Student: The surface this antibody Fv covers is mostly helical, with hydrophobic patches among charged side chains. It belongs to a DUF1244 domain-containing protein from the Erythrobacter/Porphyrobacter group.

Target: MNSNADPLGNLDDAQAAAAFRRLVRHLRHRHDAQNIELMGVAGFCRNCLADWIRDAGYPGDKETAREVIHGMPSAEWKATRQSPATEEQLARMAASVTKNAQE

Starting Fv: VH: QVQLKQSGAELMKPGASVKISCKATGYRLKFYFLEWVKQRPGHGLEWIGEILDIFDKTNYNEKFKGKATLTADTSSNTAYMQLSSLTSEDSAVYYCARANIYYDGTKASIVAVFWGQGTSVTVSS VL: DIQLTQSPASLSASVGETVTITCRASGNIDNYLAWYQQKQGKSPQLLVYNANNLADGVPSRFSGSGSGTQYSLKINSLQPEDFGNYYCQHQYSKPYTFGGGTKLELK

This is the structural model for those sequences.
């Protein structure tokens, strides 16, 4: 499928940026949805969004990019928002990420 | 095809540091546990530790804390192990290996499945 | 740390024979046990995971068994390509220690 046929290309940069910032703030709010759970459902999590802004040219390092996404340092997010993964959650992530290989 | 290609053999002096690379192709390294293993002739295999890059999770064998440091670079899909303060006991072949998680409905095991070719490190006495 | 004791340390056998290698753990590892084959100059290859499950592509002449602290790898009807070194490893708790190895040689 070429880019002219994909409607996502109809968003201008300002619209895409505003929507992305809304997504990030929503994910901060919904911290009850753990990164390990997001991995299991959709093959990505908040840490992936940090990787994606770096892929797009954000000049900060891995930790700085994660702080942009979380709205706090990663260590603080882990200490205050994150729970240890269960064995079932790890298994769901493992199955889910195999589907990412088609990217 | 999942493949791990490790950096070449190293001849090192005592007290130096070495950094071994492990480049993954055929998958995104950040989503899988990567295991590191040491093999000396006559000493068998030793588990050094593991890294799960997406969560910045590292687990080390206590024997290798302070000796080995595990890192990964998402953009190059490459993992690294640095060995510091080298001695003759660090002379070995070192492997990286991608693990699968095997789940039977109650238990999940992290098992190395895809192995790199090994990197020989020789420390002169 | 859980230690694994493999026996025998070495074993000579002929093509067509059946051999058994054992792995004893110093504490319960609850079937979190893998078996690896390593041929001279090569990387280890997974044979069995979770004590009794064959890895993809492993011939059915290999089988794993055991529970608790006592585990075995059985190789029926040895083939020329089966000679080499065998290691057990547990994944019950960190560190994921290996057994000392078993060298299987052609008689």

How do they meet?

Tutor: Numbering sequentially along each chain, VH CDR-H1 reaches target Met39, Asp51 and Val97. CDR-H2 lies against target Ile36, Asn47, Lys62 and Arg66, while CDR-H3 follows the target from Glu87 to Ala94. Every structure and binding change here is computed, not measured.

Student: What does the first step, VH I54V, do?

Tutor: Predicted binding is about the same, so the parent sequence stays. This CDR-H2 residue loses its packing against target Asn47 and Cys48 but keeps backbone hydrogen bonds to Asn47 and Arg66, which may matter more.

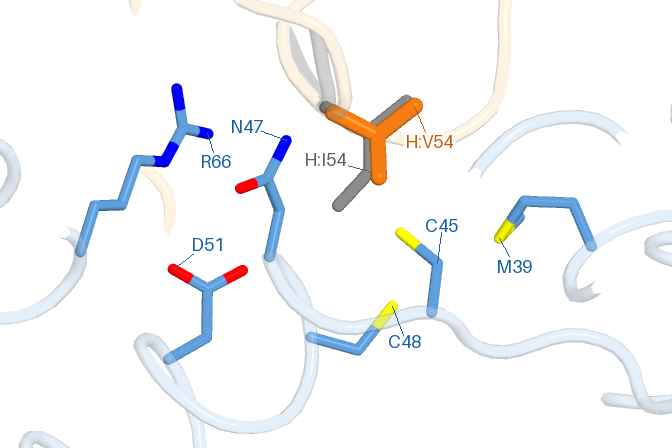
VH I54V, with the old side chain gray, the new one orange, and target Met39, Cys45, Asn47, Cys48, Asp51 and Arg66 blue. Here and below, any dashes link polar atoms that lie close in one sampled model; the text counts only contacts that most of the models share.

Student: And VH D56N + VH I101F?

Tutor: The pair is predicted to be harmless, without gain, and is not kept. VH Asn56 gives up salt bridges to target Lys62 and Arg66, while CDR-H3 position 101 trades target Leu90 and Ala94 for Met93 and Val97. The pose changes too, obscuring each substitution's effect.

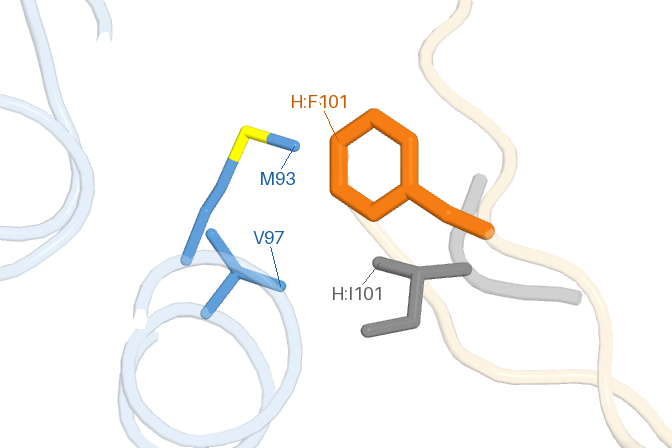
VH I101F beside target Met93 and Val97, with the old binder laid onto the new pose.

Student: What about VH Y103N?

Tutor: Predicted binding is much stronger, and this becomes the parent sequence. The smaller CDR-H3 residue leaves target Glu88 but still touches Ala91, and VH Phe33 now meets target Leu90. That hydrophobic contact may contribute, though the contacts hardly explain so large a gain.

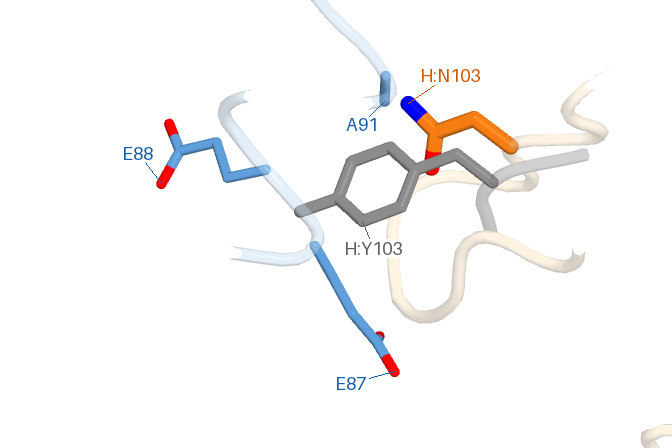
VH Y103N near target Glu87, Glu88 and Ala91.

Student: How does VH D53Q fare?

Tutor: It is expected to hurt, so Asp53 stays in CDR-H2. Aspartate forms a salt bridge with target Lys62 and a backbone hydrogen bond to Arg66. Neutral glutamine holds no lasting contact and the pose shifts, suggesting that the charge anchors this loop.

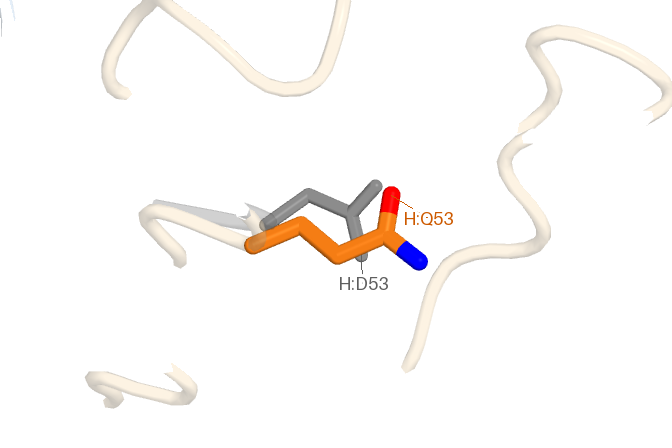
VH D53Q, with the old binder laid onto the new pose and no target residue close enough to draw.

Student: And VH Y32P?

Tutor: The modelled interaction gets far weaker, and the substitution is dropped. The CDR-H1 tyrosine rests against target Val97; with proline, the binder cannot be placed reliably. Proline removes the aromatic ring and may distort the loop.

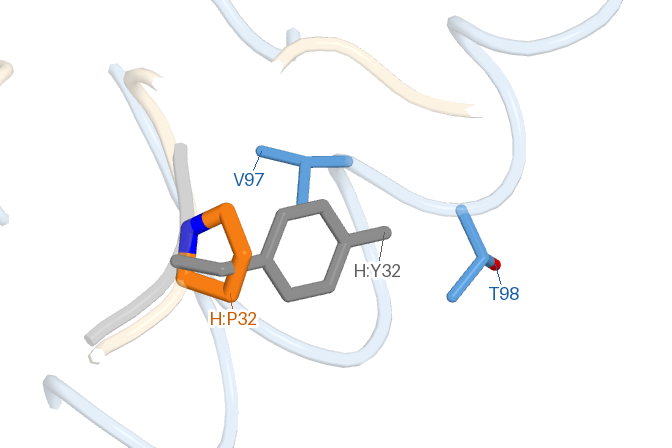
VH Y32P near target Val97 and Thr98.

Student: What happens with VH K57I?

Tutor: It is predicted to be helpful and is carried forward. Lysine has no stable partner, while isoleucine just grazes target Lys78 and Gln82. The benefit may come from CDR-H2 resettling: VH Asp53 gains a salt bridge to target Arg66, VH Ile54 reaches target Met39, and the VH Phe55 backbone bond moves from target Lys78 to Gln82. In exchange, VH Ile54 loses its bond to target Arg66, and VH Asp56 its bridge to target Lys62.

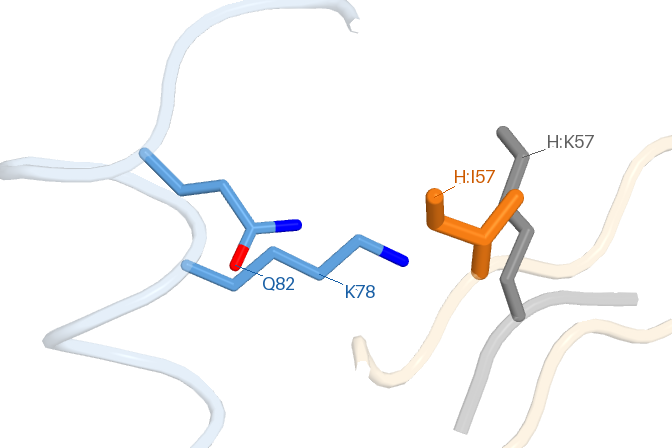
VH K57I beside target Lys78 and Gln82.

Student: What about VH N103Y + VL Y32R?

Tutor: This is expected to be a stronger binder and becomes the parent sequence. The restored VH tyrosine lies against target Glu87 and Ala91, and VH Ala108 gains contact with target Leu90. In CDR-L1, VL Arg32 loses tyrosine's hydrogen bond to target Glu87 and finds no steady replacement. Neither substitution can be credited alone.

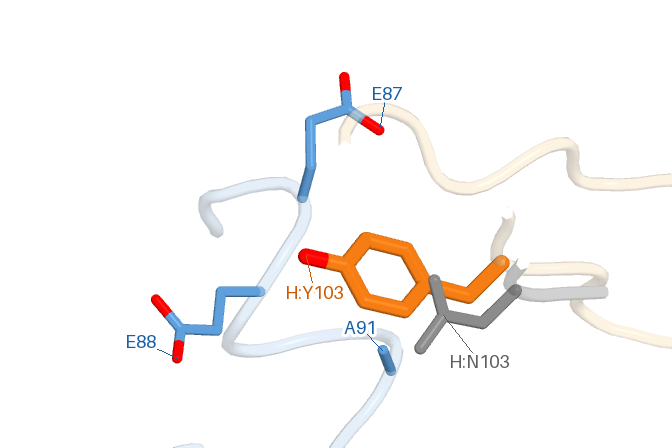
VH N103Y near target Glu87, Glu88 and Ala91.

Student: And VH I57W?

Tutor: Predicted binding hardly moves, so isoleucine stays. Tryptophan replaces glancing contacts with packing against target Ile36, Ala85 and Leu90. The contacts do not explain why this brings no gain.

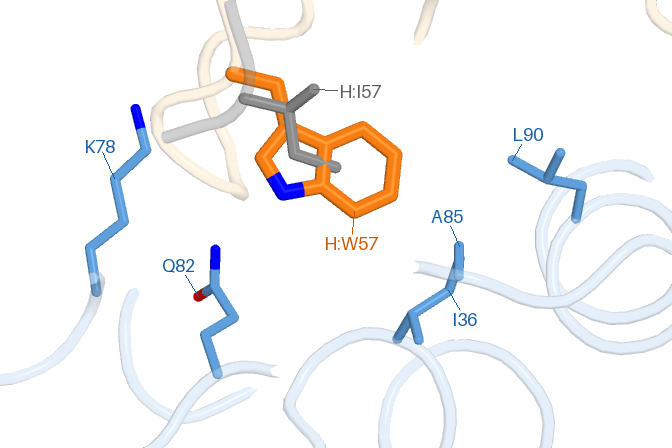
VH I57W among target Ile36, Lys78, Gln82, Ala85 and Leu90.

Student: How does VH F31Y + VH L52G do?

Tutor: Predicted binding is much weaker, and both are discarded. VH Tyr31 retains target Met39 and Val97, adds Asn100 and hydrogen-bonds to Glu103. However, VH Gly52 loses leucine's faint touch on target Met93, and VH Phe55 leaves target Asn35 and Cys45. Glycine may loosen CDR-H2, but either substitution could be responsible.

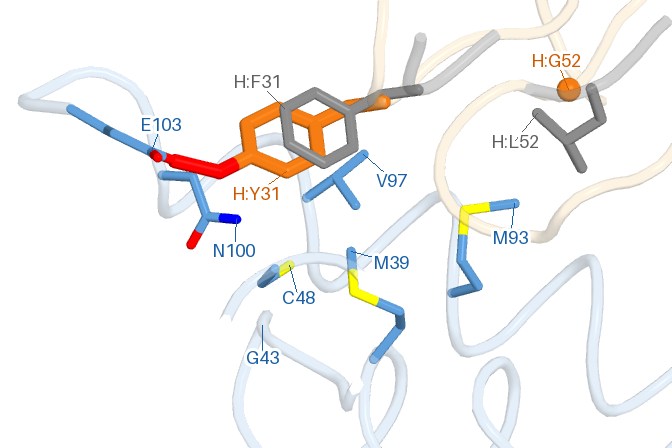
VH F31Y + VH L52G, with target residues including Met39, Met93, Val97, Asn100 and Glu103.

Student: What about VH K30W + VH F33M?

Tutor: Together they are predicted to be harmful, so the parent sequence stands. In CDR-H1, tryptophan swaps lysine's salt bridge to target Asp51 for packing against Asn47, Cys48 and Asp51, while methionine loses target Leu90. VH Arg28 takes over the bridge, but VH Asp53 loses its own to target Arg66, and VH Ile54 stops packing against target Asn47 and Cys48.

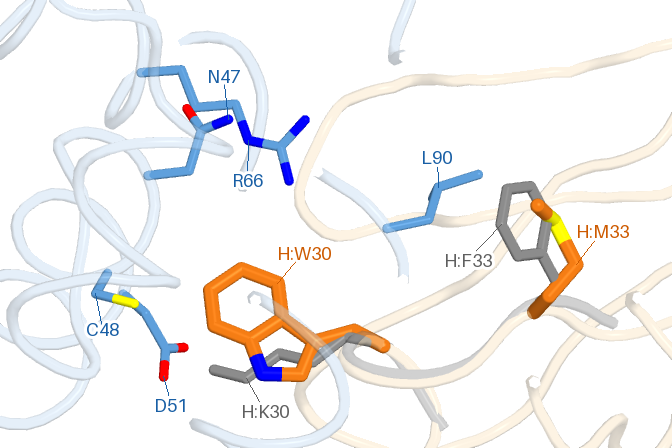
VH K30W + VH F33M with target Asn47, Cys48, Asp51, Arg66 and Leu90.

Student: And VH Y103T?

Tutor: The modelled interaction is essentially unchanged, and tyrosine stays. Threonine keeps target Ala91 but releases Glu87, which pairs with VL Arg32. That salt bridge may offset the lost packing, including that of VH Ala108 against target Leu90.

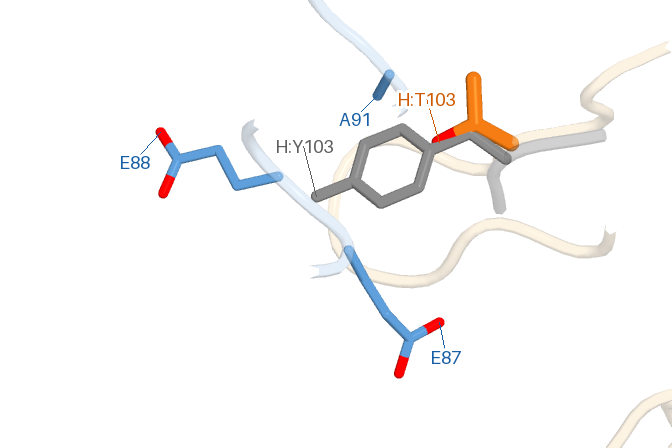
VH Y103T near target Glu87, Glu88 and Ala91.

Student: What does VH I54V do in this parent sequence?

Tutor: Again it is predicted to be harmless, and it is not adopted. Valine gives up packing against target Asn47 and Cys48 but retains Met39 and the backbone bond to Asn47. A slightly shorter branched side chain seems sufficient.

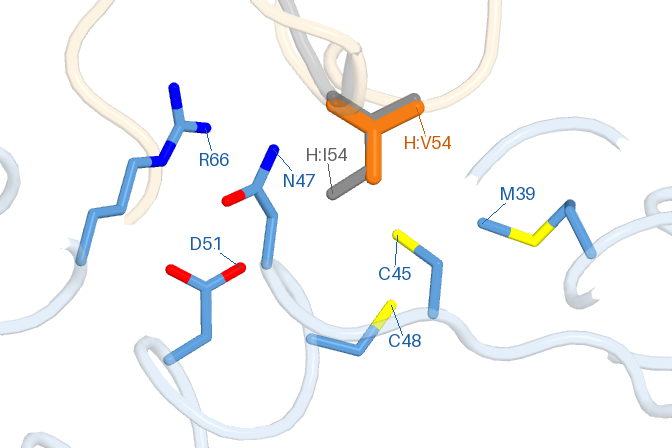
VH I54V with target Met39, Cys45, Asn47, Cys48, Asp51 and Arg66.

Student: And VH D53W?

Tutor: Predicted binding is weaker, so aspartate remains. Tryptophan leans on target Asp51 and Lys62 but cannot replace the salt bridges to Lys62 and Arg66. VH Phe55 also loses target Cys45 and Gln82, although VH Asp56 regains target Lys62. As with glutamine, the missing negative charge is a likely cause.

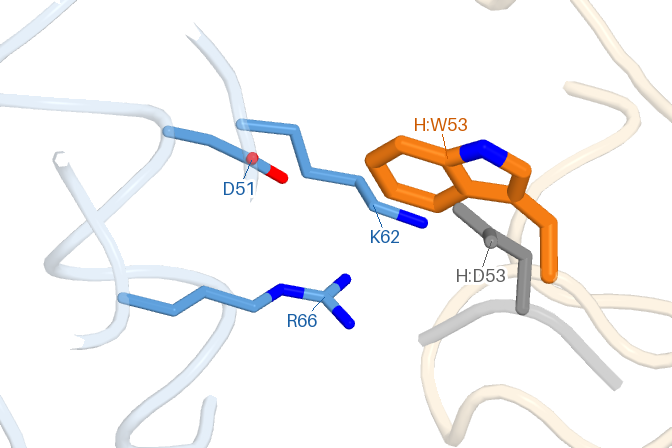
VH D53W beside target Asp51, Lys62 and Arg66.

Student: How about VH Y32M + VH Y103M?

Tutor: This is expected to be a weaker binder and is set aside. VH Met32 loses target Val97, and VH Met103 keeps target Ala91 but not Glu87. The CDR-H3 changes mirror the neutral threonine step, so position 32 is the likelier cause, though it is not isolated.

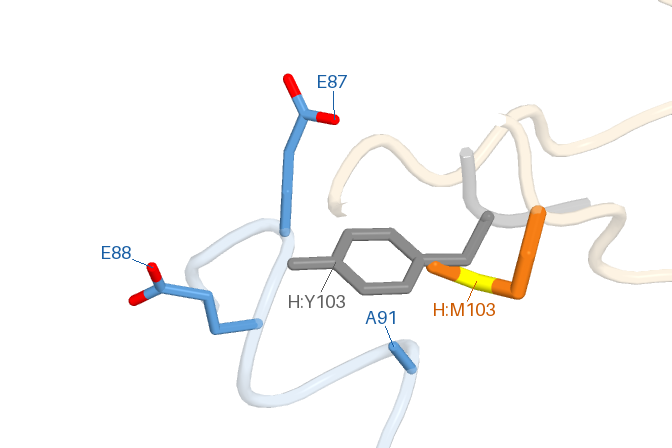
VH Y103M near target Glu87, Glu88 and Ala91.

Student: What happens with VH K30Y?

Tutor: The modelled interaction gets weaker, so lysine stays. Tyrosine hydrogen-bonds to target Asp51 and Arg66 but forfeits the salt bridge. As in the Trp30 variant, VH Asp53 loses its bridge to target Arg66, and VH Ile54 its packing against target Asn47 and Cys48. An aromatic ring here may crowd CDR-H2.

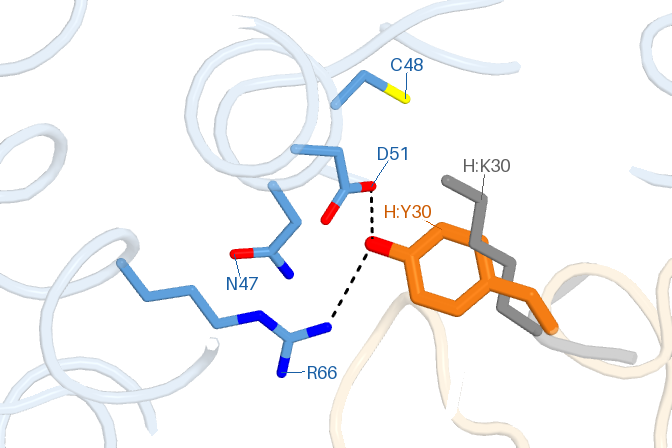
VH K30Y with target Asn47, Cys48, Asp51 and Arg66.

Student: Which design comes out best overall?

Tutor: The one carrying VH K57I + VL Y32R, with VH position 103 back at tyrosine. Its predicted binding is much stronger than the start's, and its interface is modelled with confidence.

Final Fv: VH: QVQLKQSGAELMKPGASVKISCKATGYRLKFYFLEWVKQRPGHGLEWIGEILDIFDITNYNEKFKGKATLTADTSSNTAYMQLSSLTSEDSAVYYCARANIYYDGTKASIVAVFWGQGTSVTVSS VL: DIQLTQSPASLSASVGETVTITCRASGNIDNRLAWYQQKQGKSPQLLVYNANNLADGVPSRFSGSGSGTQYSLKINSLQPEDFGNYYCQHQYSKPYTFGGGTKLELK

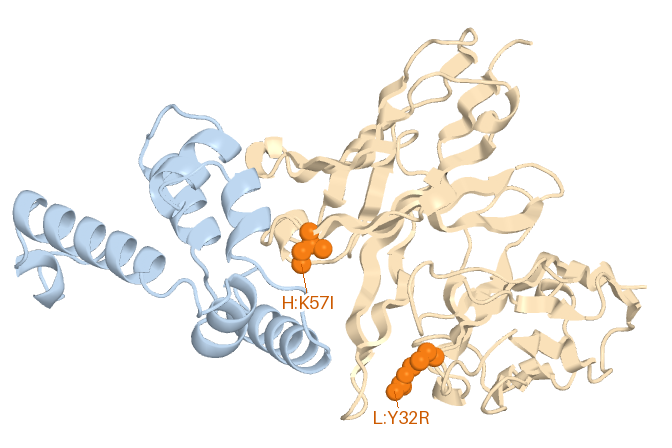
The final complex, with the target pale blue, the binder pale orange and side chains that differ from the start as orange spheres.

Student: So what does this target want from a binder?

Tutor: The predictions favor complementary charges beside hydrophobic packing. VH Lys30 pairs with target Asp51, VH Asp53 with target Lys62 and Arg66, and VH Lys107 with target Glu87. Aromatic VH Phe31, Tyr32 and Phe33 cover target Met39, Val97 and Leu90, while VH Phe55, never substituted, sits among target Asn35, Ile36, Met39, Cys45 and Met93.

There is latitude elsewhere in VH: isoleucine or valine at 54, isoleucine or tryptophan at 57, and tyrosine or threonine at 103 alongside VL Arg32. In the starting background, asparagine at 103 is strongly favored, so context seems to matter.

The predictions argue against aromatics at VH 30, losing the acid at VH 53, proline and perhaps methionine at VH 32, and VH F31Y + VH L52G together. Above all, they favor keeping the salt bridges from VH 30 and 53 over trading them for bulk.